Designing a minibinder against a bacterial Smr domain

The target, from a bacterial Smr domain-containing protein: MELDLRGQRAEDALEALDRYLDAAYLAGLPFVRIIHGKGTGKLRQAVREALTGHPQVKSFESGGDKEGGEGVTVAKLAG

The starting binder, a helical protein of 89 residues: SIKRLEKKLRKLERINRRIQGKARRRARKRFREFRRKYGKGKSKNKTFAEFADYVMRKNPKVIKKMRIIRRLLRMIKRIKREIERLRRQ

Modelled complex:
Amino acid sequence: MELDLRGQRAEDALEALDRYLDAAYLAGLPFVRIIHGKGTGKLRQAVREALTGHPQVKSFESGGDKEGGEGVTVAKLAG
Amino acid sequence: SIKRLEKKLRKLERINRRIQGKARRRARKRFREFRRKYGKGKSKNKTFAEFADYVMRKNPKVIKKMRIIRRLLRMIKRIKREIERLRRQ
């Protein structure tokens, strides 16, 4: 239940994210892990902006210390 | 009024549940097909991301239903927020 977006251009990564969220939502997954890396922070910011207000996303937060930290975002899905 | 908003909310939630059910049944069928083609000895190496591409790229009806579902979810969230705002006055 994780999506690895590292090394992708932001626009390609956001398209992959959209398809993944749809499939995860339909499969009834409670959350997804999105690996974007730290880098310059641009991909992380693009991902978090896409998750903000997303109708299928209940909330999101950074990964825990042992779960990738700032390089990972965990999104809880809206039921 | 709150009563009118609540009636609209129940109607939208009913419609959304019906469309979600249709989309989920179709997605589960495609998931079973995906596992059958790529499953034995390979399923752990085929990520959910590849399944998502298989389902979303190969089924425009699922894509269309997901657009409708997202629109309904936005409307439902907006109405719920307005009801809460009115109840706190």

The site centres on the target's helical stretch from D18 to A27, flanked by the start of the chain and a loop around P55. Initially, binder helix 1 lies against target Y25 and L26, helix 2 covers R19, Y20 and A23, and helix 3 spans D22 and P55. All structures and effects on binding described here are computed, not measured. Each variant is made from, and compared with, the best design so far, called the baseline.

True or false: R28F, in helix 1, is predicted to strengthen binding. True, and it becomes the baseline. Neither arginine nor phenylalanine keeps a steady contact with the target here. Elsewhere, binder F48 reaches target M1, while binder R24 loses its hydrogen bond to the target's Y25 backbone and its contact with L26. The benefit may be indirect, and the contacts do not explain it.

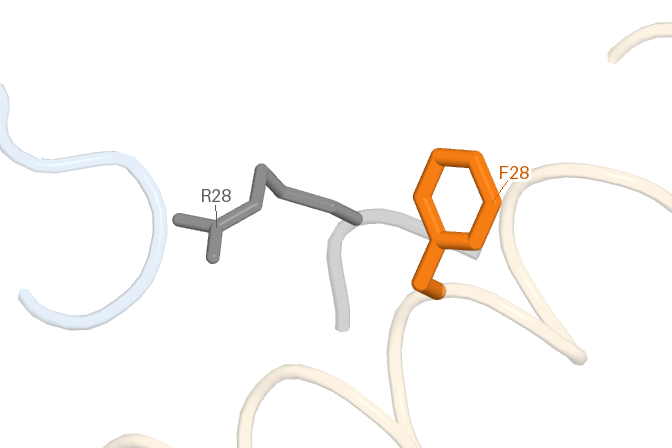
R28F, with the old side chain in gray and the new in orange; target residues, blue in the close-ups, are too distant to be drawn here. Each close-up shows one of several predicted models, with close polar atoms joined by dashes; a bond that most other predictions lack is treated as absent in the text.

What is the expected affinity change for K77R, in helix 3? An increase, so the mutation is kept. Lysine already hydrogen-bonds to the backbone of target H54, P55 and V57. Arginine gives up the packing against P55 but keeps those bonds and adds one to G53. Its broad guanidinium group probably suits this loop because it can donate to several backbone carbonyls at once.

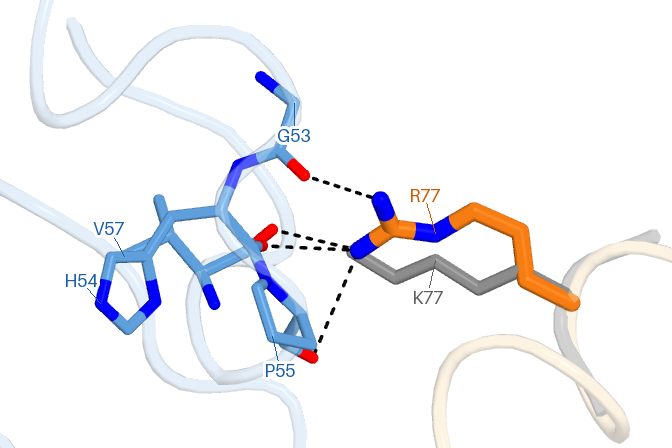
K77R beside target G53, H54, P55 and V57.

Should we worry that R57L, in helix 2, might harm binding? Yes, binding is predicted to worsen, and R57 stays. The arginine rests against target R19, placing two positive charges close together. Leucine preserves the contact and removes the like charge, yet does not help. The contacts offer no clear reason, though this position may favor a long, polar side chain.

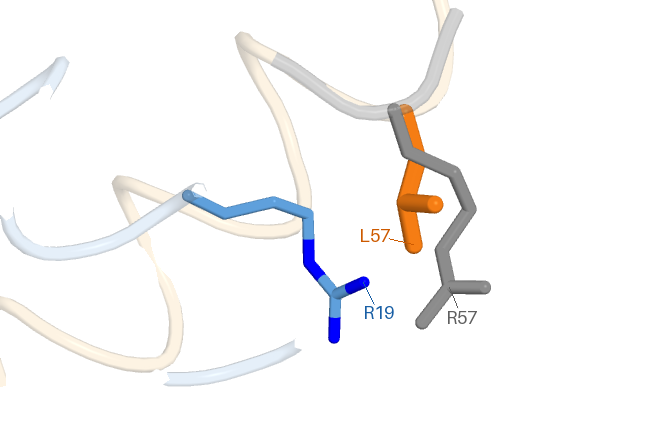
R57L beside target R19.

Does A23I+F48Y+R70T, with a mutation in each helix, loosen the binder's predicted hold? Yes, greatly, and the variant is dropped. Binder I23 touches target L26 as alanine did. Binder F48 had nestled among target M1, Y20, A23, A24, A27 and L29, whereas tyrosine reaches only M1. T70 stays against target P55 and hydrogen-bonds to Q56, but forfeits arginine's salt bridges to D18 and D22.

Helix 1 gains some contact with target Y25 and L26, while helix 2 loses contacts with Y20 and R19. Both the hydrophobic cluster and the charge pairing suffer, so this variant cannot assign the blame to one mutation.

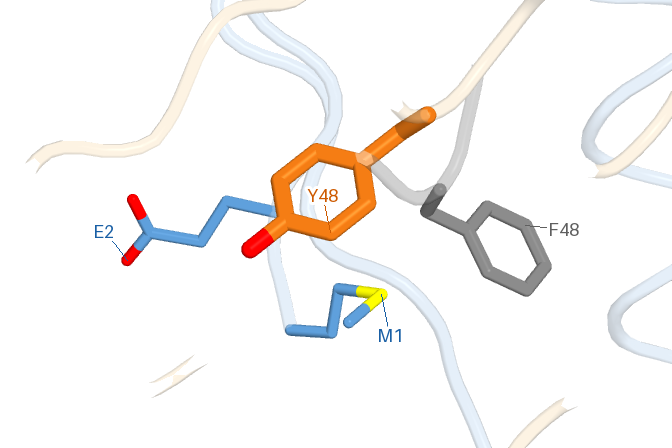
F48Y with target M1 and E2, the old binder laid onto the new pose.

True or false: F48Y alone, in helix 2, improves predicted binding. False; binding gets weaker, and F48 is retained. Again only the contact with target M1 survives, and binder A49 and R57 lose touch with target Y20 and R19 respectively. The likely cause is that this snug, nonpolar patch has neither room nor a partner for a hydroxyl group. The loss is smaller than in the triple variant, suggesting that A23I, R70T or both added to the damage there.

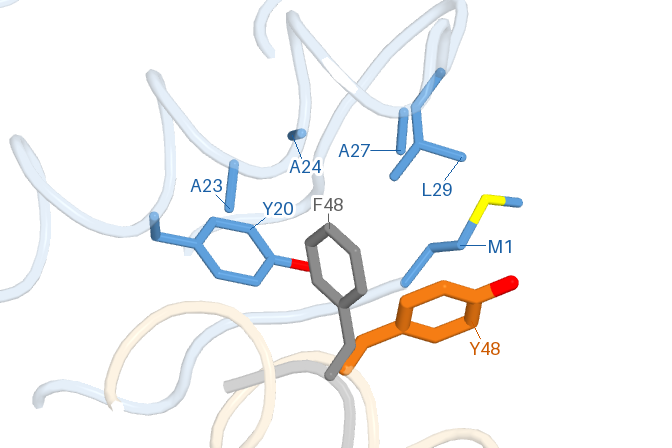
F48Y among target M1, Y20, A23, A24, A27 and L29.

How is affinity expected to respond to L73I, in helix 3? It decreases, so leucine stays. Leucine lies against target Y25, P55 and Q56. Isoleucine misses Q56, and binder R77 loses its bond to the target's G53 backbone. The two side chains are the same size, so shape is the probable issue: branching next to the backbone may change how the helix sits against the loop.

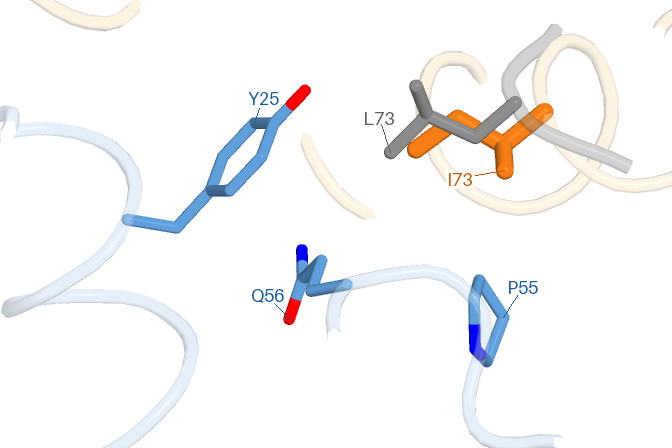
L73I beside target Y25, P55 and Q56.

Is there reason to fear that Q20Y, in helix 1, will hurt binding? No, it is predicted to enhance it, and it joins the baseline. Glutamine touches and hydrogen-bonds to target Y25. Tyrosine lies against both Y25 and L26 and hydrogen-bonds to their backbone. Either the added nonpolar surface or the new bonds could account for the gain.

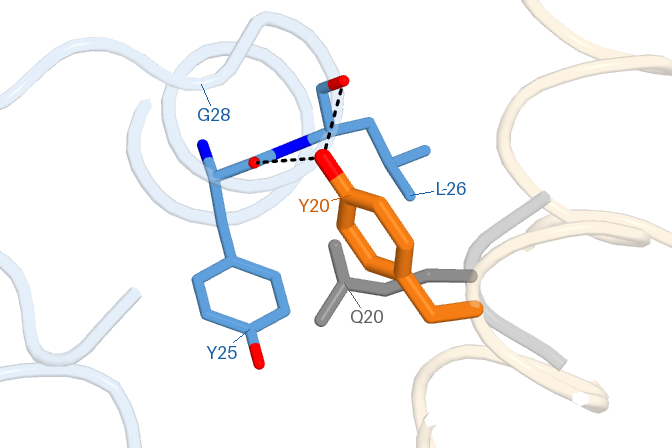
Q20Y beside target Y25, L26 and G28.

Does R26L+A27F+M56G reduce how well the binder holds on in the model? No, the hold becomes firmer, and all three are carried forward. In helix 1, position 26 has no steady target contact before or after. Binder A27 only grazed target L26, but phenylalanine spreads over target A23, L26 and A27. In helix 2, glycine gives up methionine's packing against target R19 and D22, leaving just a faint touch on R19.

Binder R70 also gains a bond to the target's D18 backbone, while binder Y20 loses its bond to L26, and binder I69 and L73 ease away from target Y25 and Q56 respectively. The new ring on a hydrophobic surface is a plausible source of the gain, but no variant tests it alone.

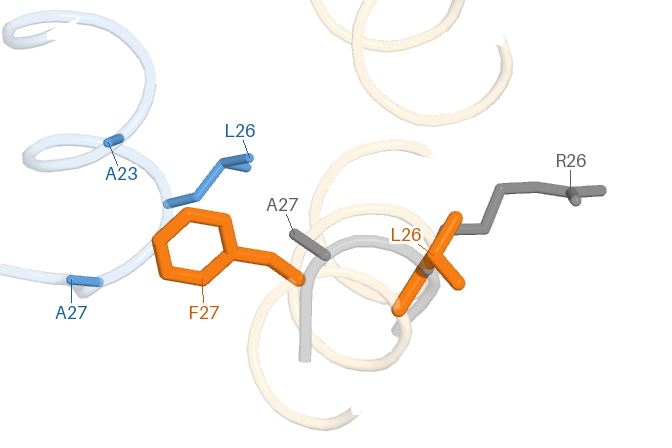
A27F and R26L, with target A23, L26 and A27.

True or false: Y20L, in helix 1, strengthens predicted binding. False; binding is essentially unchanged, and the baseline keeps tyrosine. Leucine still meets target Y25 but loses the backbone hydrogen bond and the L26 contact. Binder R24 gains a bond to the target's Y25 backbone and loses the one to A27, and binder A23 parts from target L26. Nonpolar contact with Y25 may be most of what this position needs.

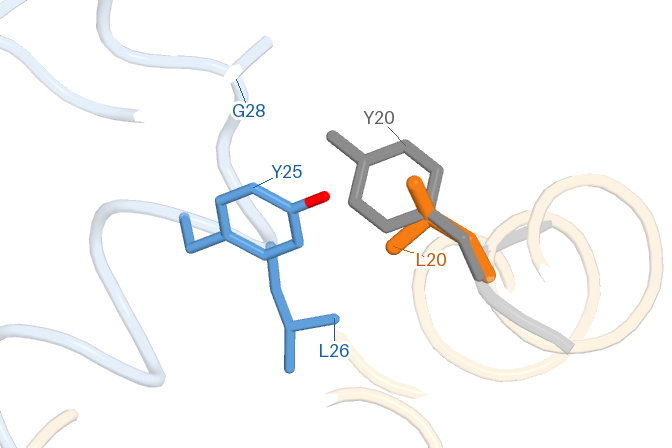
Y20L beside target Y25, L26 and G28.

What affinity change is expected for I69V, in helix 3? A decrease, so it is not adopted. Isoleucine only brushes target Y25 and L26. The shorter valine brushes Y25 alone, and binder A23 loses its contact with target L26. Even a marginal contact residue may matter, perhaps by supporting the binder's own packing around L26.

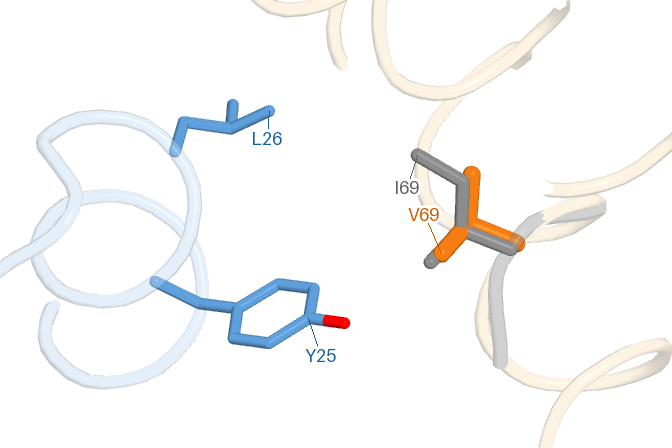
I69V near target Y25 and L26.

Should R24Y, in helix 1, be a cause for concern? Yes, binding is predicted to worsen, and arginine remains. R24 hydrogen-bonds to the backbone of target L26 and A27, whereas tyrosine hardly reaches L26. Binder F27, K44 and F48 also lose contact with target A27, M1 and L29 respectively, and small gains by binder Y20, I69 and L73 do not compensate. Arginine probably suits the exposed carbonyls at the end of the target helix better than a rigid ring does.

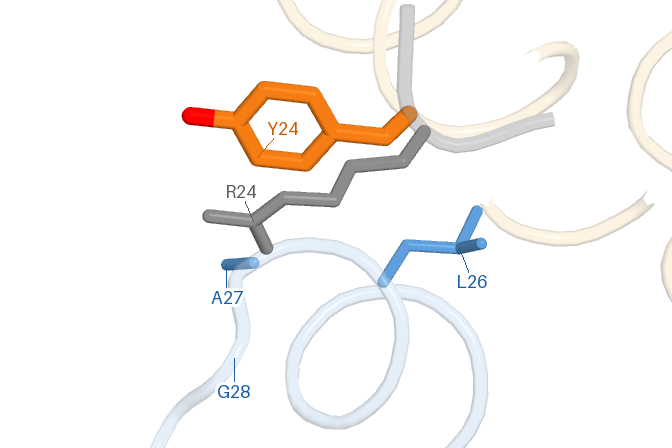
R24Y beside target L26, A27 and G28.

Does A52Y, in helix 2, weaken the predicted hold on the target? Yes, severely, and it is discarded. Alanine sits against target Y20. Tyrosine instead lies along target R19, D22 and A23 and hydrogen-bonds to D22, while binder A23 and K44 lose touch with target L26 and M1. Despite its new contacts, the ring is probably too bulky for a place where the helices approach closely.

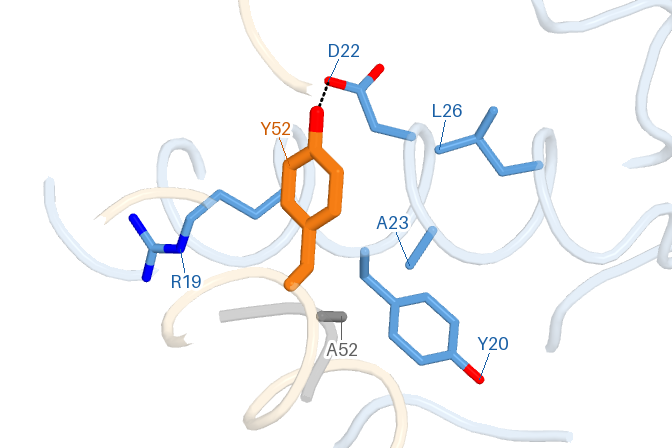
A52Y among target R19, Y20, D22, A23 and L26.

True or false: R57K, in helix 2, is predicted to tighten binding. False; it makes little difference, and R57 is kept. Lysine rests against target R19 just as arginine does, with the same like charge nearby. Since leucine fared worse, a long, positively charged side chain seems to suit this position, with no special need for guanidinium.

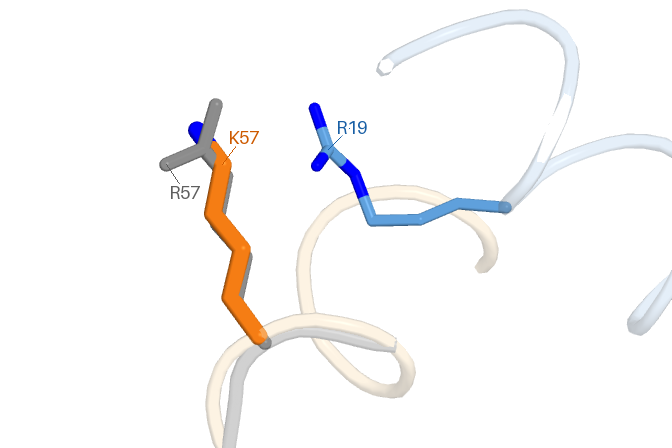
R57K beside target R19.

What should we expect of affinity with Y20F, in helix 1? No change to speak of, so the baseline stands. Phenylalanine keeps the contacts with target Y25 and L26 but cannot hydrogen-bond to the Y25 backbone. With tyrosine, phenylalanine and leucine all performing alike, the earlier gain over glutamine more likely reflects hydrophobic packing than hydrogen bonding.

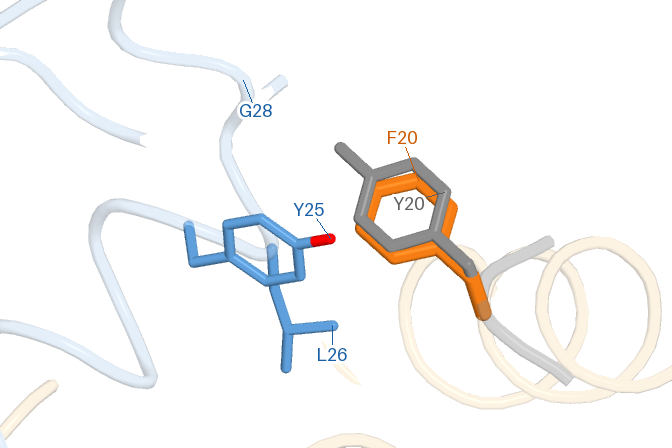
Y20F beside target Y25, L26 and G28.

Should we worry about A49V, in helix 2? No, it is predicted to improve binding, and it enters the baseline. Alanine only skims target Y20, while valine fits against both Y20 and L3. Binder K44 and F48 lose contact with target M1 and L29 respectively, but filling a small hydrophobic gap apparently outweighs that.

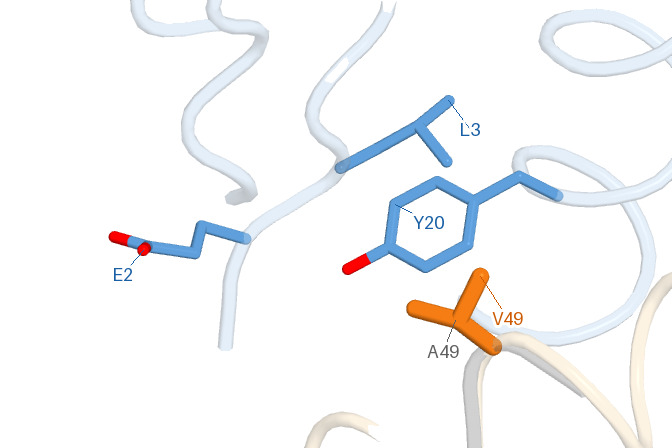
A49V beside target E2, L3 and Y20.

Does F48L+R70K+L73I, in helices 2 and 3, lessen the modelled grip? Yes, the grip is reduced, and none is kept. Binder L48 retains target M1 and Y20 but no longer reaches A23, A24 or A27. K70 preserves the salt bridges to target D18 and D22 and the P55 contact, but loses the bond to the D18 backbone. I73 keeps target P55 and loses Y25, while binder R24 gains contact with target L26. L73I was already unfavorable alone, so the separate costs of the other two mutations are unknown.

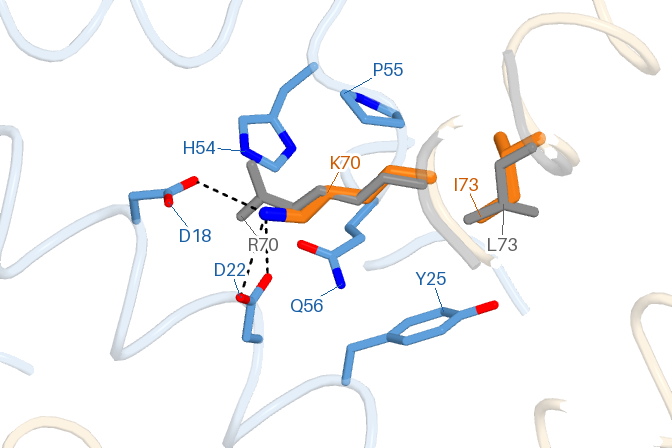
R70K and L73I, with target D18, D22, Y25, H54, P55 and Q56.

True or false: T47I+V62I+M75K strengthens predicted binding. True, and this variant becomes the baseline. Position 47 in helix 2 and position 75 in helix 3 have no steady target contact before or after, and position 62 in helix 3 only grazes target L26 as either valine or isoleucine. Binder F48 does regain target L29. The mutations may act through the binder's own structure, but the contacts single out none of them.

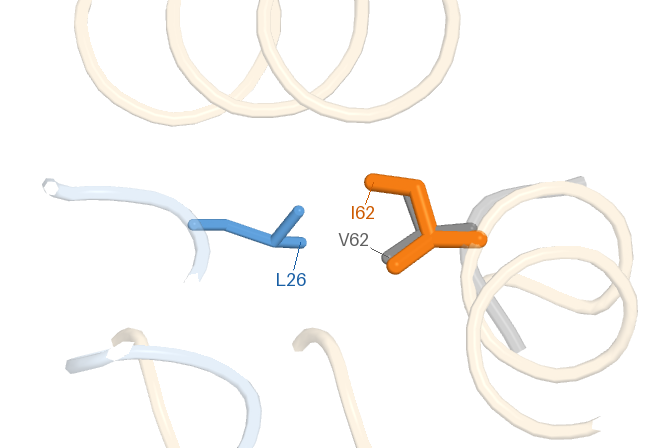
V62I near target L26.

This last baseline is the best design overall, with a confidently modelled interface and predicted binding far better than at the start. It carries Q20Y+R26L+A27F+R28F+T47I+A49V+M56G+V62I+M75K+K77R.

Its sequence is: SIKRLEKKLRKLERINRRIYGKARRLFFKRFREFRRKYGKGKSKNKIFVEFADYVGRKNPKIIKKMRIIRRLLRKIRRIKREIERLRRQ

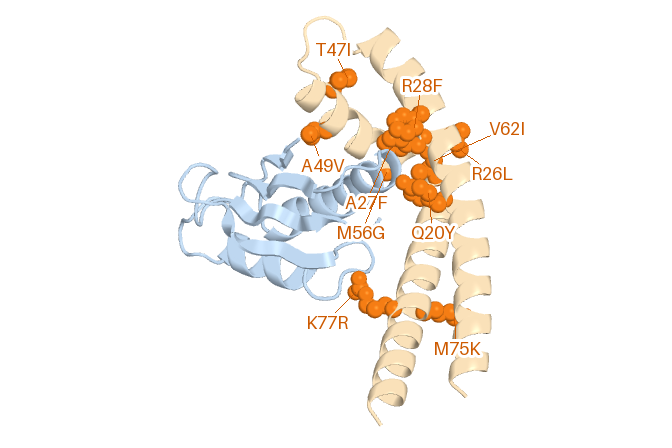
The final complex, with the target in pale blue, the binder in pale orange and side chains that differ from the start as orange spheres.

The predictions favor a closely fitted hydrophobic centre. Binder position 48 does best with phenylalanine, set among target M1, Y20, A23, A24, A27 and L29. Beside it, valine at 49 reaches target L3 and Y20, and a small alanine suits 52. Around target Y25 and L26, the predictions favor a sizeable hydrophobic side chain at binder position 20, isoleucine at 69 and leucine at 73. Binder F27 also covers this helix, though its benefit is seen only in combination, and F28 touches target A27 in the final model.

Around that centre, the favored designs use arginines: binder R24 for the backbone of target L26 and A27, R77 for the backbone of the G53 to V57 loop, and R70, never varied alone, for the acidic D18 and D22. Near target R19, binder D53 forms a salt bridge, and position 57 accepts arginine or lysine. The predictions argue against a hydroxyl on the ring at 48, a bulky ring at 52, tyrosine at 24, leucine at 57, a shorter side chain at 69 and branching next to the backbone at 73.